Substitutions in a nanobody designed against a PemK-like protein

The target is a PemK-like protein from Methanoregulaceae.

Target sequence: MKGKIVLLPFPFTDLTKAKLRPALIIFESTKDVIVSFISSKIPDTLLDTEILLAVTNKDFQLSGLKVDSVFKLDKIATILKELIIGEIGEVGSDLKKEINIKLNKIIQF

Starting nanobody, numbered sequentially along the chain: QLQLVESGGGLVQAGGSMRLSCAASRNIEIYIMGWHRQAPGKQRELVAKIYEDAGSYADSVKGRFTISRDNTKNTVYLQMNSLKVEDTAVYYCAAGHPYTHRTYWGQGTQVTVSS

All structures and binding outcomes here are computational predictions, and none has been measured.

1. Lys49Phe/Tyr51Phe alters two CDR2 residues that lie against target Ile85. Lys49 hydrogen-bonds to the target backbone at Glu82 and Ile84, while Tyr51 does so at Ala18 and also contacts target Pro9 and Leu20. Once both substitutions are in the sequence, predicted affinity is lower than that of the starting design. No reliable binding geometry emerges. Losing the polar groups may be responsible, but the two effects cannot be separated here.

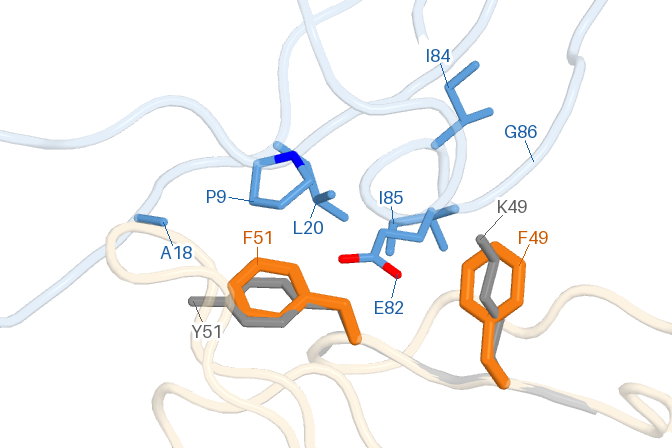
Lys49Phe/Tyr51Phe overlaid on the earlier design's pose, with old side chains gray, new ones orange and target residues, including Ala18, Glu82 and Ile85, blue. Here and below, any dashes link polar atoms that lie close in one sampled model; the description keeps to bonds found in a majority of the models.

2. Ile32Leu/Ser56Asp changes CDR1 Ile32, which rests on target Pro9, Leu83 and Ile85, and CDR2 Ser56, which hydrogen-bonds to the backbone of target Ile85. The pair is expected to weaken the complex relative to the starting design. The binder cannot be placed with confidence, so altered branching at 32 and added charge at 56 both remain possible causes.

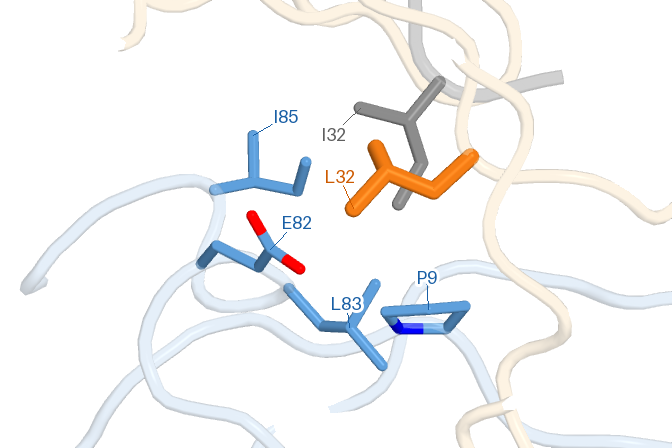
Ile32Leu beside target Pro9, Leu83 and Ile85.

3. Ile32Leu/Pro98Thr combines the same CDR1 substitution with one at CDR3 Pro98, which only grazes target Pro9 and Leu83. The modelled interaction loses strength against the starting design, and its geometry is uncertain. Leucine again falls under suspicion, although removing proline could also loosen CDR3.

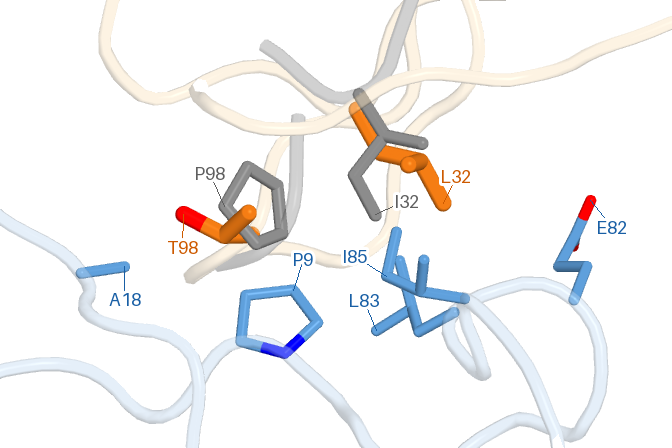
Ile32Leu/Pro98Thr with target Pro9, Leu83 and Ile85.

4. Tyr51Ala/Pro98Asp removes the ring lying on target Pro9, Ala18, Leu20 and Ile85, and replaces the proline near target Pro9 and Leu83 with an acid. The prediction is that this leaves the nanobody binding less tightly than the starting design. The new contacts are unresolved, but lost hydrophobic packing and a charge beside nonpolar residues are both plausible costs.

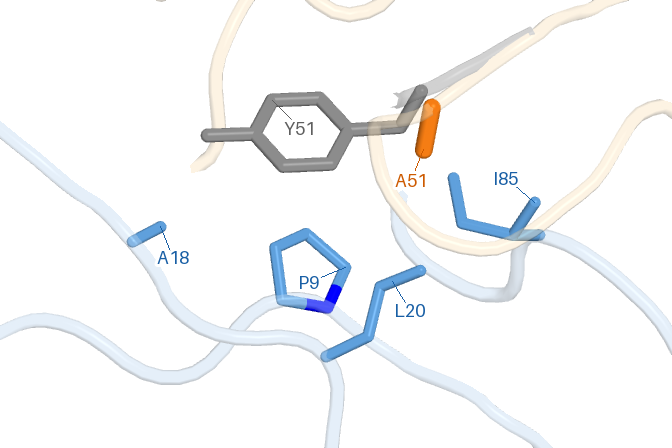
Tyr51Ala overlaid on the earlier design's pose, with target Pro9, Ala18, Leu20 and Ile85.

5. Gly96Phe adds a side chain at a CDR3 position that has no consistent contact with the target. Benchmarked against the starting design, the variant ranks far higher for predicted binding and becomes the best design so far. Phe96 lies against Glu82 and Leu83 in a helical part of the target. The ring probably buries surface that glycine cannot reach, on the leucine and the aliphatic portion of the glutamate.

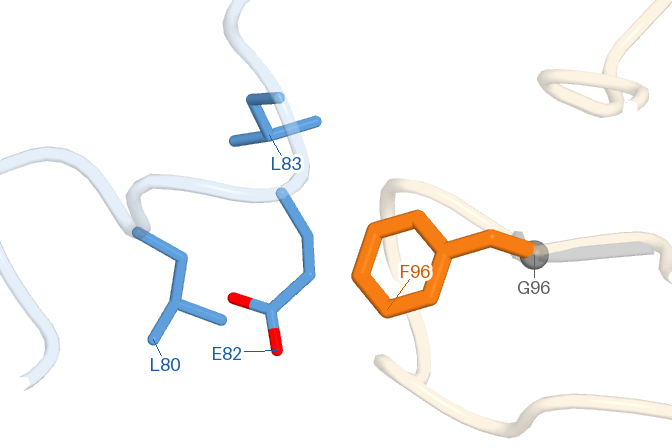
Gly96Phe beside target Leu80, Glu82 and Leu83.

6. Ile32Leu/Phe96Tyr reshapes the side chain touching target Pro9, Leu83 and Ile85 and adds a hydroxyl to the ring on target Glu82 and Leu83. The variant shows greatly reduced computed binding compared with the best design so far, and no dependable arrangement of the complex. Every variant containing Leu32 has ranked lower, which suggests that isoleucine's shape matters, but none tests it alone.

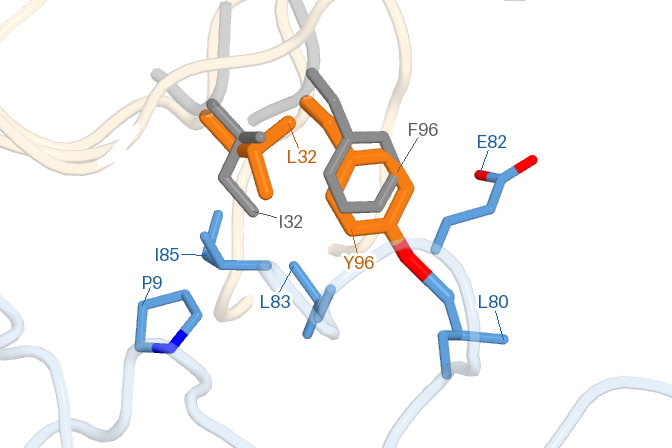
Ile32Leu/Phe96Tyr with target Pro9, Glu82, Leu83 and Ile85.

7. Tyr51Asn puts a short amide in place of the ring that meets target Pro9, Ala18, Leu20 and Ile85. Once it is in the sequence, predicted affinity is far lower than that of the best design so far. The binder's placement is uncertain, but asparagine is probably too small and polar to cover this hydrophobic patch.

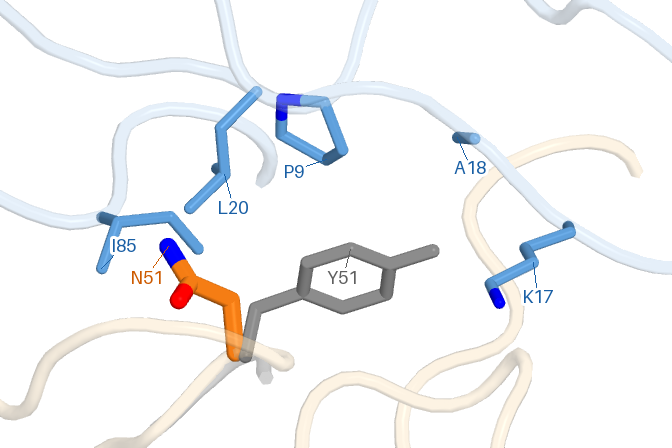
Tyr51Asn overlaid on the earlier design's pose, with target Pro9, Ala18, Leu20 and Ile85.

8. Lys49Tyr/Ala54Met replaces the lysine bonded to the backbone of target Glu82 and Ile84, and lengthens CDR2 Ala54, which scarcely reaches target Leu7, Leu20 and Ile85. The pair is expected to weaken the complex greatly relative to the best design so far. No trustworthy contacts can be assigned. A rigid ring may be unable to reproduce lysine's hydrogen bonds, though methionine could also contribute.

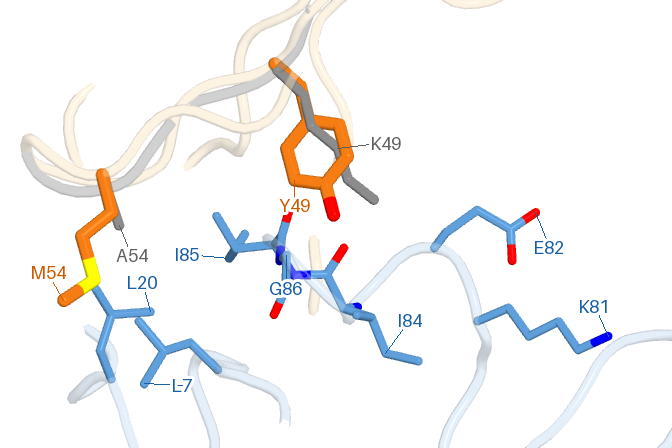
Lys49Tyr/Ala54Met overlaid on the earlier design's pose, with target Leu7, Leu20, Glu82, Ile84 and Ile85.

9. Tyr51Phe/Ser56Asp changes two residues that hydrogen-bond to the target backbone, at Ala18 and Ile85 respectively. The modelled interaction roughly keeps the strength of the best design so far, and the pair is not adopted. Both bonds disappear, but Phe51 retains the ring's packing and, along with binder Glu52, gains target Lys19. Asp56 rests on target Ile85 and Gly86. The bonds may be dispensable, or the new packing may offset their loss.

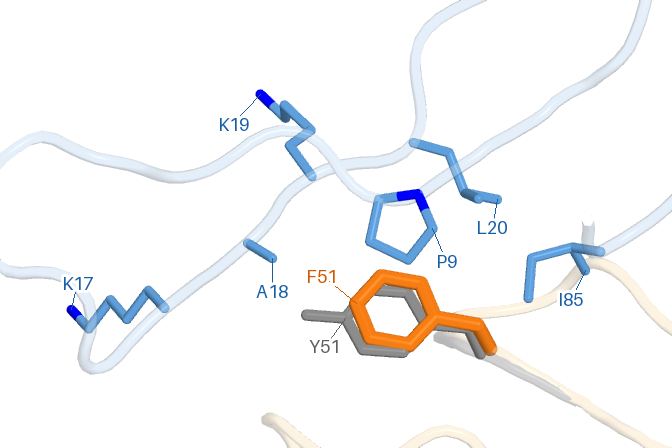
Tyr51Phe with target Pro9, Ala18, Lys19, Leu20 and Ile85.

10. Tyr51Phe/Tyr99Phe removes the hydroxyls from Tyr51, bonded to target Ala18, and CDR3 Tyr99, which at this stage contacts target Leu15. The pair is predicted to leave the nanobody binding more tightly than the best design so far, and both substitutions are carried forward. Phe99 meets target Pro11 and Ala18, Phe51 and Glu52 gain target Lys19, and Pro98 settles onto target Pro9 and Leu83. Comparison with variant 9 hints at better seating of CDR3, although Tyr99Phe is not isolated.

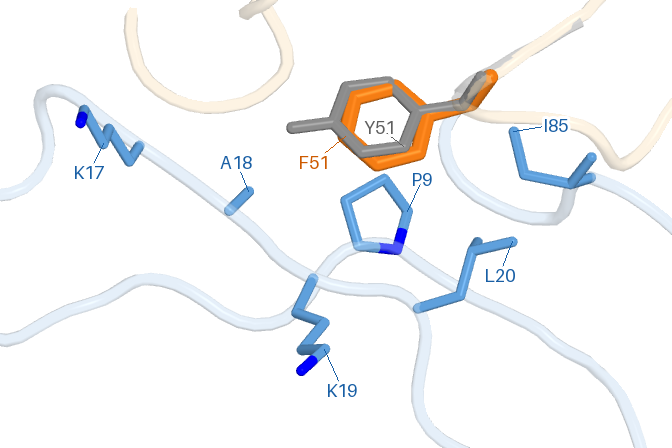
Tyr51Phe among target Pro9, Ala18, Lys19, Leu20 and Ile85.

11. Ile30Tyr enlarges a CDR1 residue that touches target loop residues Thr16 and Lys17. Benchmarked against the best design so far, the variant ranks about equally for predicted binding, so Ile30 stays. Tyr30 contacts target Phe12, Lys17 and Ala18, and Phe99 gains target Phe10, Leu15 and Lys17. However, Glu52 loses target Lys19 and Pro98 loses target Leu83, so the changes may cancel.

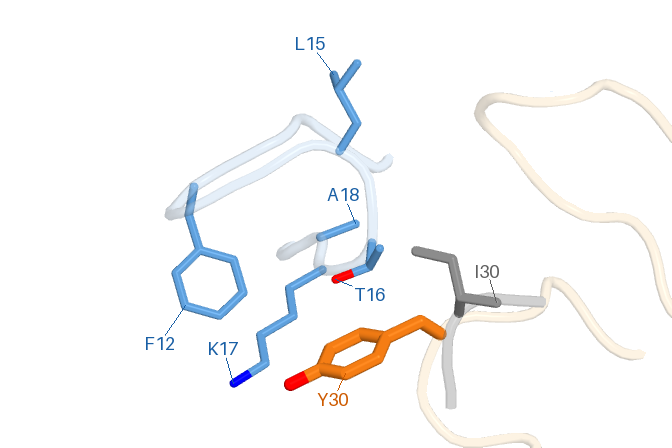
Ile30Tyr beside target Phe12, Thr16, Lys17 and Ala18.

12. Phe99Glu exchanges the ring on target Pro11 and Ala18 for a charged side chain. The variant shows reduced computed binding compared with the best design so far. Glu99 only brushes target Pro11 and Thr16, and Ile30 loses target Lys17. A carboxylate probably cannot replace the ring's nonpolar packing, even with a target lysine nearby.

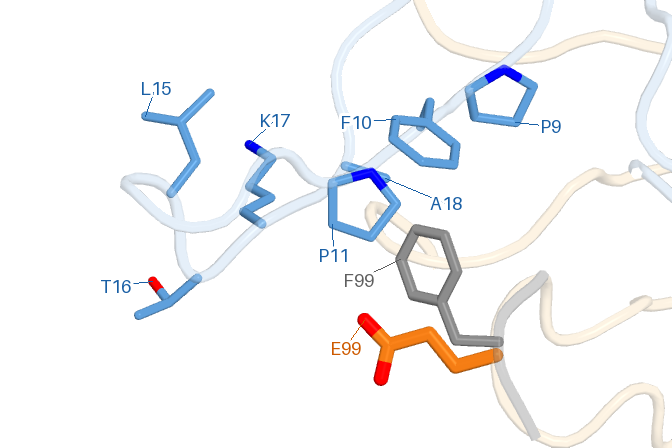
Phe99Glu with target Pro11, Thr16, Lys17 and Ala18.

13. Ala54Tyr/Pro98Val enlarges the alanine at the edge of target Leu7, Leu20 and Ile85 and replaces the proline on target Pro9 and Leu83. Once both are in the sequence, predicted affinity is higher, and this variant becomes the best design so far. Tyr54 covers target strand residues Leu7, Leu20, Ile85 and Ile88, Val98 keeps proline's partners, and Phe99 gains target Leu15, Thr16 and Lys17. Ile30 loosens from the target loop, and Lys49 loses its bond to target Glu82. Fuller coverage of the hydrophobic strands plausibly outweighs these losses, though either substitution may contribute.

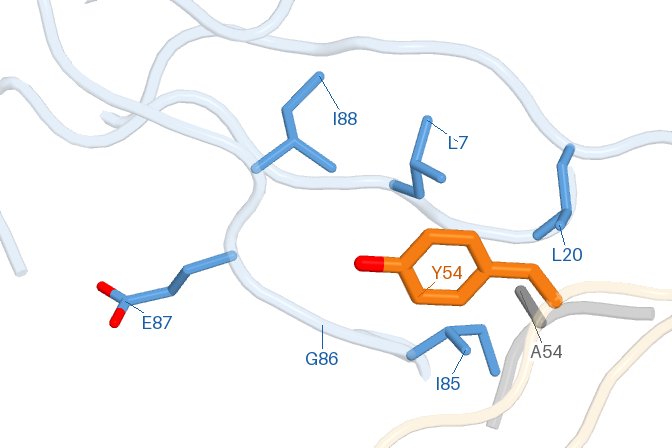
Ala54Tyr beside target Leu7, Leu20, Ile85 and Ile88.

14. Lys49Met/Glu52Phe makes two charged CDR2 residues nonpolar. Lys49 touches target Ile85 and Glu52 touches target Lys19 and Leu20, and they hydrogen-bond to the target backbone at Ile84 and Leu20 respectively. The pair is expected to weaken the complex greatly relative to the best design so far. No reliable geometry is obtained, but neither new side chain is suited to such bonds, which may explain the loss.

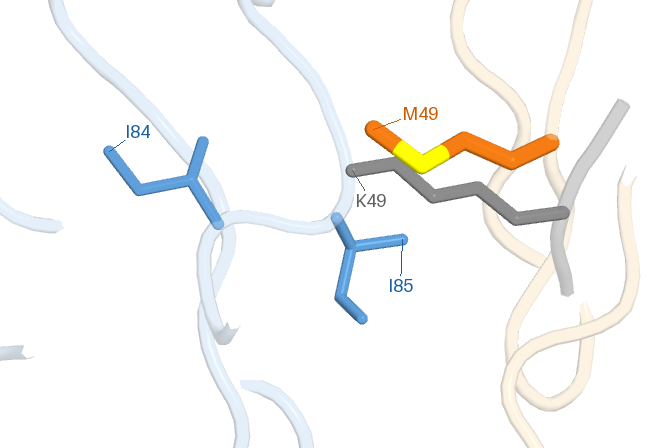
Lys49Met beside target Ile84 and Ile85.

15. Ile30Thr/Phe96Asn replaces Ile30, now only skimming target Thr16 and Lys17, and the ring on target Glu82 and Leu83. The modelled interaction loses strength against the best design so far. Thr30 grazes target Thr16, and Asn96 hydrogen-bonds to target Glu82. Target Leu83 loses packing from binder positions 96 and 98 but gains binder His101. The new bond seems a poor exchange for the ring, although Thr30 may share responsibility.

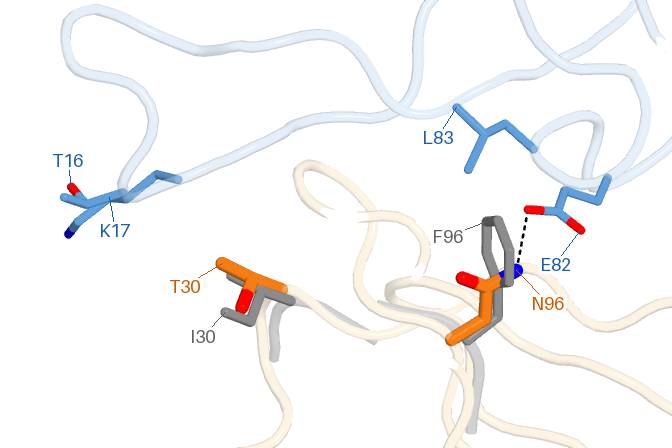
Ile30Thr/Phe96Asn with target Thr16, Lys17, Glu82 and Leu83.

16. Phe51Tyr/Tyr54Phe adds a hydroxyl to the ring on target Pro9, Ala18, Leu20 and Ile85 and removes one from the ring on target Leu7, Leu20, Ile85 and Ile88. The pair is predicted to leave binding about as tight as in the best design so far, and is not adopted. Tyr51 regains its bond to the backbone of target Ala18, while Phe54 trades target Leu20 for Gly86. The rings appear to matter more than their hydroxyls, unless opposing effects cancel.

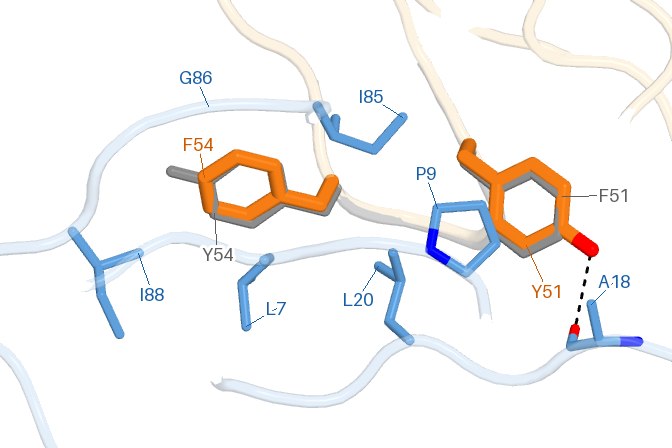
Phe51Tyr/Tyr54Phe with target Leu7, Ala18, Leu20, Ile85 and Ile88.

The best design overall is variant 13, which carries Tyr51Phe/Ala54Tyr/Gly96Phe/Pro98Val/Tyr99Phe. It ranks far above the starting design for predicted binding, and its interface is modelled with confidence.

Final sequence: QLQLVESGGGLVQAGGSMRLSCAASRNIEIYIMGWHRQAPGKQRELVAKIFEDYGSYADSVKGRFTISRDNTKNTVYLQMNSLKVEDTAVYYCAAFHVFTHRTYWGQGTQVTVSS

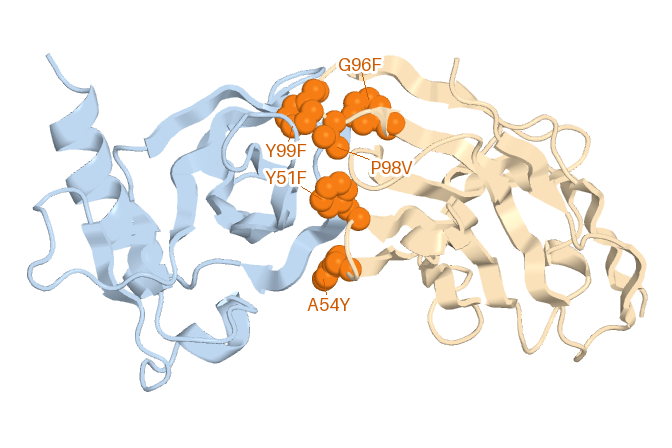
The final complex, with the target pale blue, the binder pale orange and side chains that differ from the start shown as orange spheres.

The predictions favor a binder that covers this target's hydrophobic surface with aromatic rings. Single substitutions support phenylalanine at 96 against target Glu82 and Leu83, phenylalanine at 99 near target Pro11 and the adjoining loop, and a ring at 51 over target Pro9, Ala18, Leu20 and Ile85. Paired substitutions suggest that either phenylalanine or tyrosine serves at 51 and at 54, which reaches target Leu7 and Ile88. Binder Ile32 and Val98 add aliphatic packing on target Pro9 and Leu83, and His101 meets target Leu80. Around these, binder Lys49, Glu52 and Ser56 hydrogen-bond to the target backbone.

Binder positions 30 and 56 appear to allow some variation. The predictions disfavor small or polar replacements for the rings at 51 and 96, and glutamate at 99. On the less direct evidence of paired substitutions, they also disfavor leucine at 32 and aromatic or nonpolar replacements for Lys49, and possibly for Glu52.